# Changing a minibinder against a HicB-like antitoxin

The target is the HicB-like antitoxin of toxin-antitoxin system domain-containing protein from Burkholderia gladioli.

Target sequence: MEYPIYITRLGMHRYHGALPDFPAVQAAGGSYAELHALAARAVITCYDKQARLIPPPTTDMVILQASAFDTGKGIWRFVDIDIGGLRSTSLRVELCLPRQVVHDIDRMAKALGTTRELVVSLMCERGGHPACGVGPDRLAPAALPALPLM

Starting binder: GRLLDIEIEVEIEDDDDGRRRRYRHRERVEVDDDDDDDLRITIKIKDGGRRFEIDIFIRRGNDISVEKDDDVDARVFIREKGDNRYRIIIRIRL

Computed backbone of the complex, before any changes:
């Protein structure tokens, strides 16, 4: 699934990336390809085997350009993150839902090319997760909200 | 070499009249990964008596960047649409 990343070039081989949908995640790399890989790995490290909901991507360019991330000195790119392969700590549940709700979930799953379970997780996500750092990178998460569900 | 297909859209919004104008351009550029030189695409737009110059640099590994005049309020979006296919959207606010 493609997520926006705002990339600022700090030098010839120094790029910084921030992801609005994952405010605890920042990455630094020597090329766009390396930055994309590090950002995707940082998201996976932050969310894999955790009891966290995965936010949907913010794809509206008007929202992105109006965000505090867009200083005008960088560029927006889109990084493909395999969120469908993430494994959280999970419970198996059985639900009885209105027919229209199931139809809407299935319609979204088909449109996104994914599962019912991921669609439900994406619909439930609303920015409320603890801050986390980038894996092997030493980027500070201090500029990110700590816990928006307070 | 390999062939890059780059679709470029420049949207200009004039705050004085609220009009939006769109300029579409498509480049197909052959890239030799054995060549260390950057490739440069220069886009010149004349809009309502104003002129805009936008430079697109293509570096090794499809490192694509956009440079523009300092006095232009522009926001840049680069999306990969497939293998060696890119869409670049540049939104300029006057």
């Amino acid at each position: 699934m493609e997520y926006p990343i705002y990339i600022t070039r700090l030098g010839m081989h120094r790029y910084h990336g921030a992801l609005p949908d994952f405010p605890a995640v920042q990455a630094a790399g020597g090329s766009y390809a390396e930055l994309h890989a590090l950002a995707a790995r940082a998201v996976i490290t932050c969310y894999d085997k955790q009891a966290r909901l995965i936010p949907p991507p913010t794809t509206d360019m008007v929202i992105l350009q109006a965000s505090a991330f867009d200083t005008g000195k960088g560029i927006w790119r889109f990084v493909d993150i395999d969120i469908g392969g993430l494994r959280s700590t999970s419970l198996r549940v059985e639900l009885c839902l209105p027919r229209q709700v199931v139809h809407d979930i299935d319609r979204m799953a088909k449109a996104l090319g994914t599962t019912r379970e991921l669609v439900v997780s994406l619909m439930c996500e609303r920015g409320g997760h603890p801050a986390c750092g980038v894996g092997p990178d030493r980027l500070a998460p201090a500029a990110l909200p700590a816990l928006p569900l307070m | 070499g390999r062939l890059l297909d780059i679709e470029i859209e420049v949207e200009i919004e004039d705050d004085d009249d609220g009009r939006r104008r769109r300029y579409r351009h498509r480049e197909r550029v052959e890239v030799d990964d054995d060549d260390d030189d950057d490739l440069r695409i220069t886009i010149k737009i004349k809009d309502g008596g104003r002129r805009f110059e936008i430079d697109i640099f293509i570096r090794r590994g499809n490192d694509i960047s956009v440079e523009k005049d300092d006095d232009v309020d522009a926001r840049v979006f680069i999306r990969e649409k497939g293998d060696n296919r890119y869409r670049i959207i540049i939104r300029i606010r006057l």

All structures and outcomes here are computed predictions rather than measurements, and real binding may differ.

## Variant 1: F77->Q/I78->V/R79->K/I89->F

Binder F77 rests against target M61, L64 and W76, and binder I89 against M61. Binder I78 pairs backbones with target W76, while R79 meets target E2 and F78. Do these changes hurt or help binding?

Prediction: They hurt greatly. No reliable bound arrangement emerges. Replacing an aromatic ring with polar glutamine on a hydrophobic patch is a plausible cause, though no change is isolated.

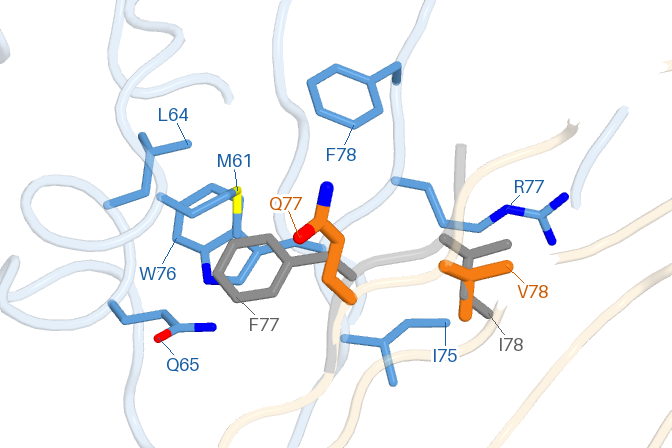
F77->Q/I78->V near target M61, L64 and W76, with old side chains gray, new ones orange and target residues blue. Dashes in these pictures mark polar contacts in a single prediction; only those that persist from model to model count as bonds in the text.

## Variant 2: N62->E/I64->A/I78->E/Y86->F

Binder N62 and Y86 graze target R77, while binder I64 and I78 make backbone hydrogen bonds to target R77 and W76, respectively. How does this variant stack up against the parent sequence?

Prediction: Far behind it. The binder has no dependable placement, perhaps because losing both isoleucines strips hydrophobic support from the paired strands.

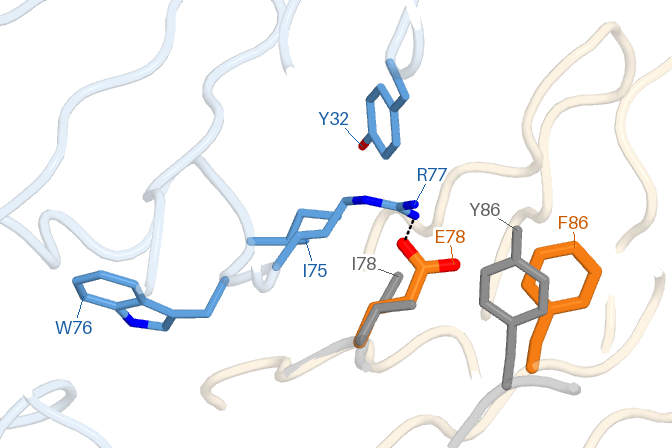
I78->E/Y86->F near target I75, W76 and R77.

## Variant 3: R59->I/D63->E/I64->R/Y86->F

Binder R59 sits near the similarly charged target R9, and D63 lies against target Y32. Target R77 bonds to the backbone of binder I64 and brushes Y86. Which way, if any, does binding move?

Prediction: Downward; binding deteriorates. Binder E63 hydrogen-bonds to target Y15, but the other new residues make little contact. Arginine at 64 may be unwelcome beside the positive target R77.

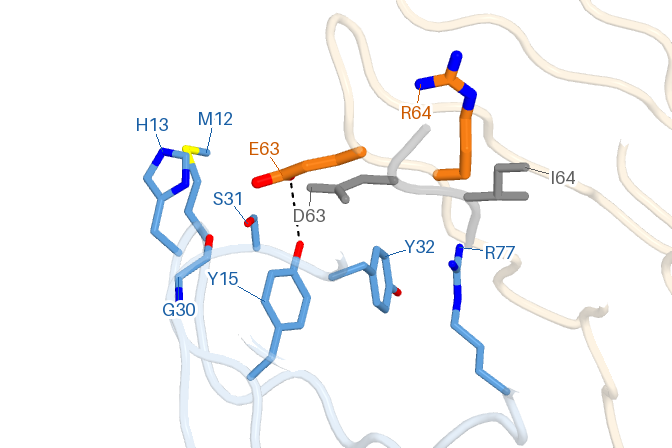
D63->E/I64->R near target Y15, Y32 and R77.

## Variant 4: D63->N/R91->Q

Binder D63 contacts target Y32, and binder R91 hydrogen-bonds to target Q65. Does this pair help or hurt?

Prediction: It hurts badly. No convincing complex forms, so contacts cannot explain the drop or assign it to either change.

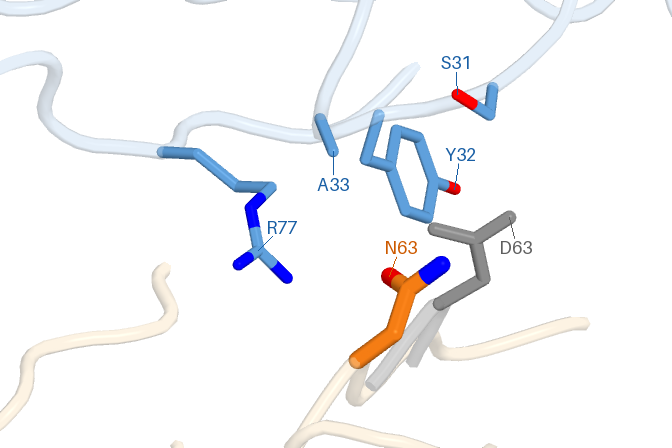
D63->N near target S31 and Y32.

## Variant 5: S65->F/I78->V

Binder S65 hardly reaches target Y32, and binder I78 pairs with the backbone of target W76. How does this variant compare with the parent sequence?

Prediction: Ahead of it, and both changes carry forward. Binder F65 lies against target R9, while V78 keeps the pairing and contacts target R77. Binder R59 also engages target M12. A flat ring suits arginine's planar, charged end, which may contribute.

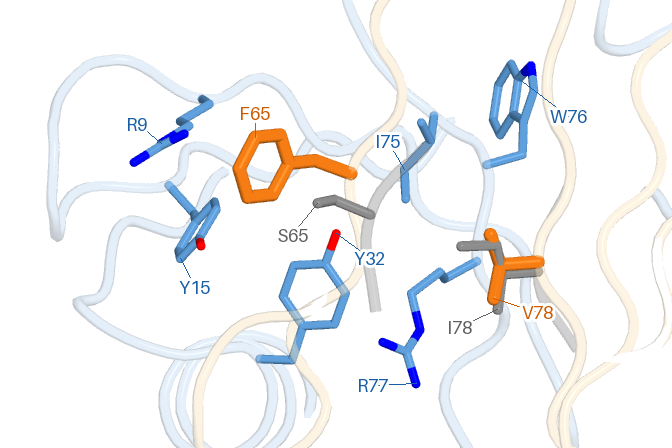
S65->F/I78->V near target R9, W76 and R77.

## Variant 6: V76->T/R93->N

Binder V76 touches target I75 and pairs backbones with W76; binder R93 skims target Q65. In which direction does binding shift?

Prediction: Upward, and both changes join the parent sequence. Binder T76 keeps valine's contacts, and N93 has no lasting partner. Binder F77 gains target Q65, while R79 loses its salt bridge to target E2. These contacts do not clearly explain the gain.

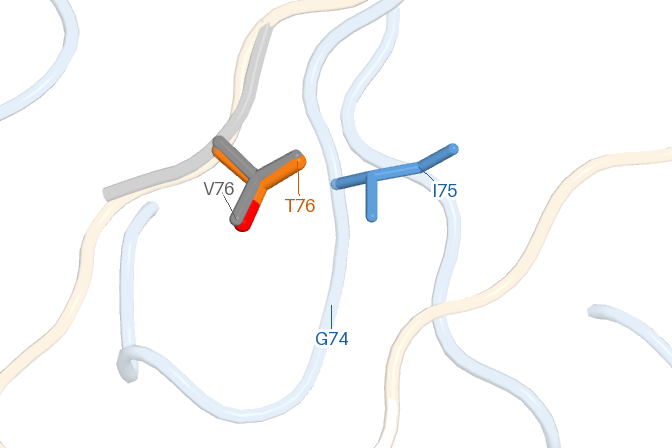
V76->T near target G74 and I75.

## Variant 7: N62->W/V78->Y

Binder N62 and V78 make backbone hydrogen bonds to target R77 and W76, respectively. Do aromatic replacements hurt or help?

Prediction: They hurt severely. The binder finds no reliable position, possibly because the bulky rings crowd the paired backbones.

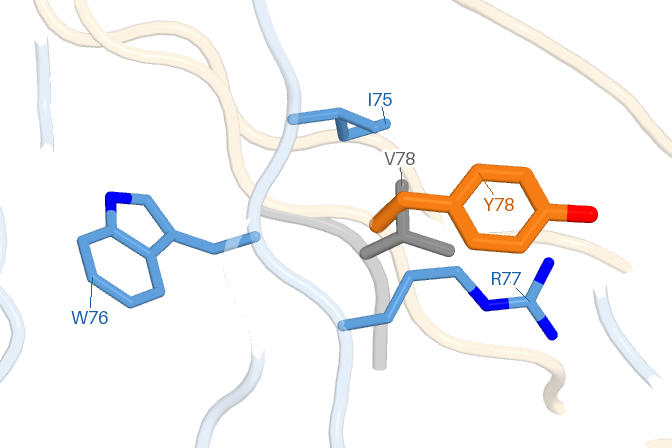
V78->Y near target I75, W76 and R77.

## Variant 8: F65->Y/V66->L

Binder F65 leans on target R9, and binder V66 on target I75. Where does this variant stand against the parent sequence?

Prediction: Behind it. Binder Y65 keeps target R9, but L66 only brushes target I75, and F77 loses target Q65. Leucine may fit less well than beta-branched valine, although tyrosine's hydroxyl could also matter.

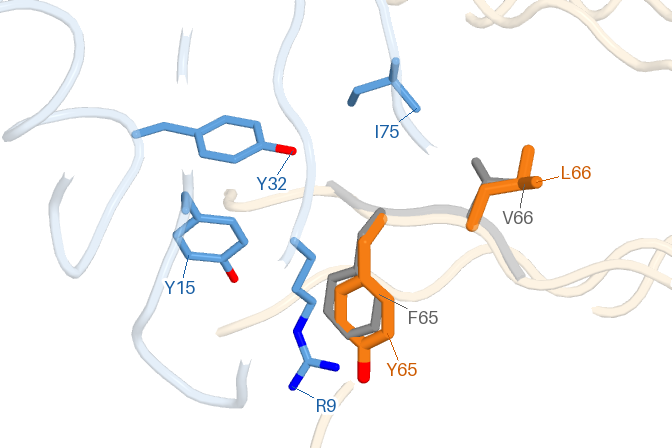
F65->Y/V66->L near target R9 and I75.

## Variant 9: V66->I/V78->M/R79->M/R91->I

Binder V66, V78 and R79 meet target I75, W76 and F78, respectively; binder R91 touches target M61 and bonds to Q65. Which way does binding go?

Prediction: Downward. Binder I66, M78 and M79 keep their partners, but I91 scarcely reaches target Q65, and N62 loses its bond to target R77. Isoleucine at 91 may be too short to cover the target helix.

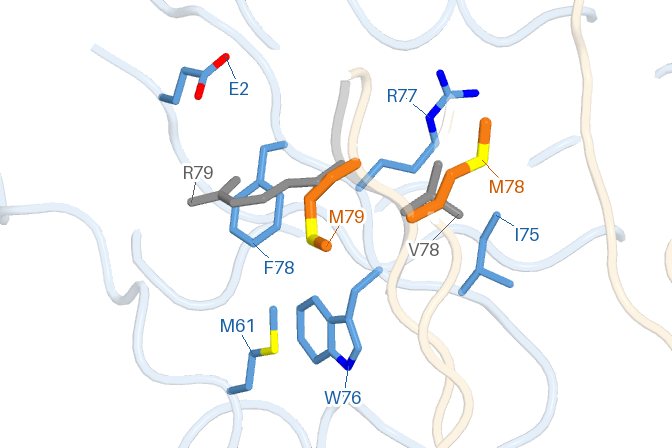
V78->M/R79->M near target I75, R77 and F78.

## Variant 10: K68->E/Y86->W

Binder K68 grazes target G72, and binder Y86 grazes target R77. Is binding helped or hurt?

Prediction: Greatly hurt. Binder W86 settles against target R77, but E68 has no stable contact, and binder V66 and F77 lose target I75 and Q65, respectively. The larger ring or the reversed charge may shift the binder.

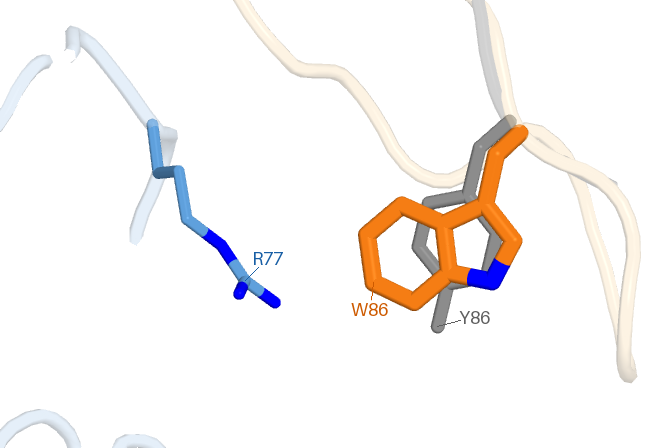
Y86->W near target R77.

## Variant 11: D38->E/L39->T/N62->D/R91->F

Binder D38 and L39 have no lasting target contacts. Binder N62 bonds through its backbone to target R77, and R91 meets target M61 and Q65. How does this variant measure up to the parent sequence?

Prediction: Ahead of it, and all four changes stay. Binder E38 and D62 form salt bridges with target R9 and R77, respectively. Binder F91 covers target M61 and Q65, F65 adds target I7 and T8, and T39 remains unengaged. Charge pairing and aromatic packing may both contribute.

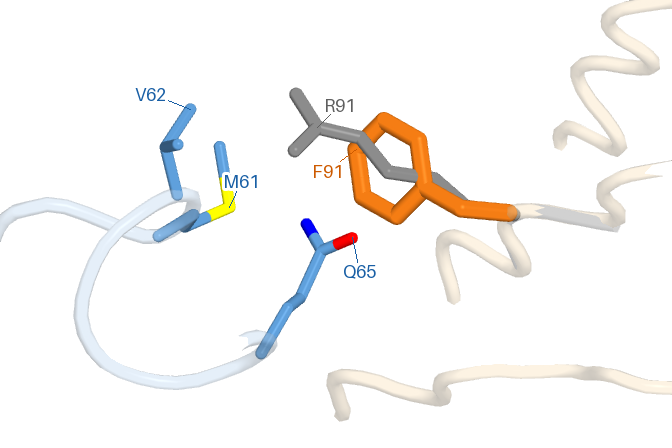
R91->F near target M61 and Q65.

## Variant 12: D15->K/F65->H

Binder D15 has no regular partner, while F65 contacts target I7, T8, R9, G74 and I75. Which way, if any, does binding shift?

Prediction: Essentially no change, and the parent sequence stays. Binder K15 is unengaged, and H65 keeps only target R9. New contacts from binder R59 and D63 to target Y15, and from I64 to target I75, may compensate.

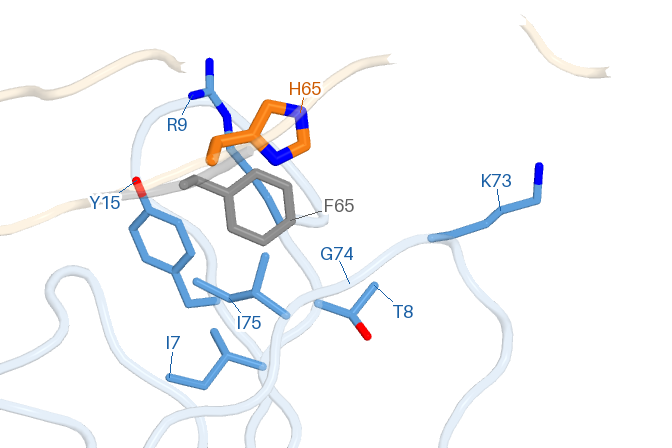
F65->H near target I7, R9 and I75.

## Variant 13: F57->Y/D63->Y/F65->I/F77->E

Binder F57 skims target R9, D63 meets target S31 and Y32, and F65 covers the patch around target R9. Binder F77 nestles among target M61, L64, Q65, W76 and F78. Do these changes help or hurt?

Prediction: They hurt greatly, leaving no credible bound arrangement. Burying glutamate's charge at 77 is probably costly, though the other changes may share responsibility.

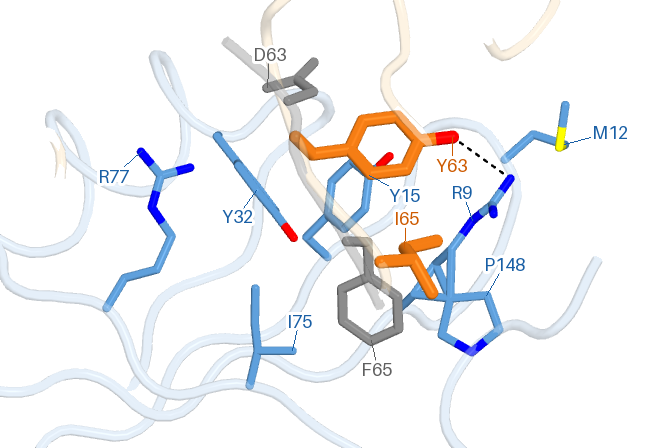
D63->Y/F65->I near target R9, Y15 and Y32.

## Variant 14: D35->T/D63->N

Binder D35 lacks a stable contact; D63 touches target S31 and bonds to the backbone of Y32. How does this variant stack up against the parent sequence?

Prediction: Ahead of it, and both changes carry forward. Binder N63 keeps those contacts, and T35 remains unengaged. Binder F57 and F65 gain packing against target R9 and Y15, respectively, perhaps outweighing the lost salt bridge at binder D62. Since variant 4 shares D63->N, its drop may reflect R91->Q or the different surrounding sequence.

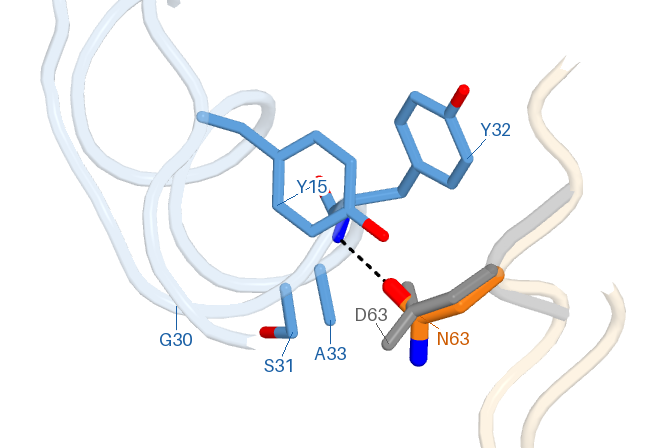
D63->N near target Y15, S31 and Y32.

## Variant 15: F57->I/F65->V

Both binder rings touch target R9, and F65 also reaches target I7, T8, Y15, G74 and I75. In which direction does binding move?

Prediction: Sharply downward. Binder I57 disengages, V65 keeps only target R9, and binder R59 ends up near that like charge. The smaller side chains probably cannot replace the rings' broad faces.

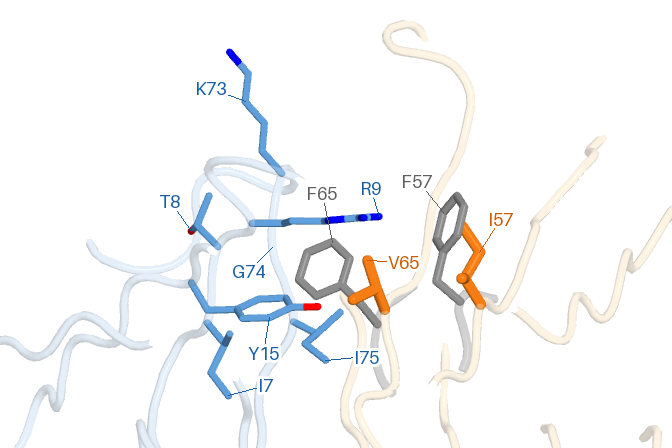
F57->I/F65->V near target I7, R9 and Y15.

## Variant 16: I64->L/R75->M

Binder I64 brushes target I75 and R77. Binder R75 touches target Q65 and holds D70 through a salt bridge and a hydrogen bond to its backbone. Does this pair hurt or help?

Prediction: It hurts. Binder L64 remains peripheral, while M75 moves onto target M61, L64, Q65 and W76, and binder F77 and F91 lose target Q65. The new packing apparently does not repay losing target D70.

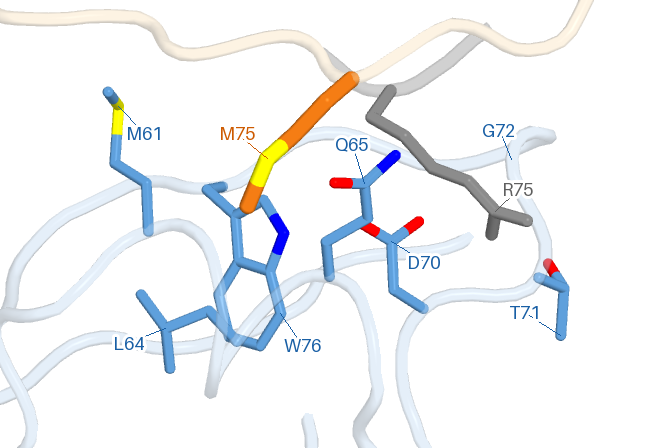
R75->M near target M61, Q65, D70 and W76.

## What this target wants

Variant 14 is the best design, predicted to bind far better than the start.

Final binder: GRLLDIEIEVEIEDDDDGRRRRYRHRERVEVDDDTDDETRITIKIKDGGRRFEIDIFIRRGDNIFVEKDDDVDARTFVREKGDNRYRIIIFINL

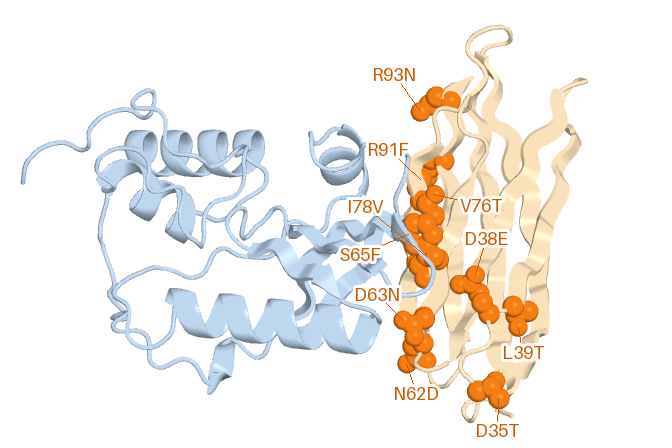
The final complex, with the target pale blue, the binder pale orange and side chains that differ from the start as orange spheres.

The predictions favor a binder strand that pairs with target W76 through compact, beta-branched residues at 76 and 78. Binder F77 and F91 cover the helix around target M61, while binder R75 and R79 meet the acidic target D70 and E2.

Around target R9, they favor rings at binder 57 and 65 and glutamate at 38; histidine at 65 appears tolerated. Binder R59 and N63 hydrogen-bond to the target backbone, and V66 fits against target I75.

They disfavor polar or charged residues at binder 77, bulky rings at 62 and 78, small aliphatic residues at 57 and 65, and loss of arginine at 75. Every variant combines changes, so each single-position preference remains an inference.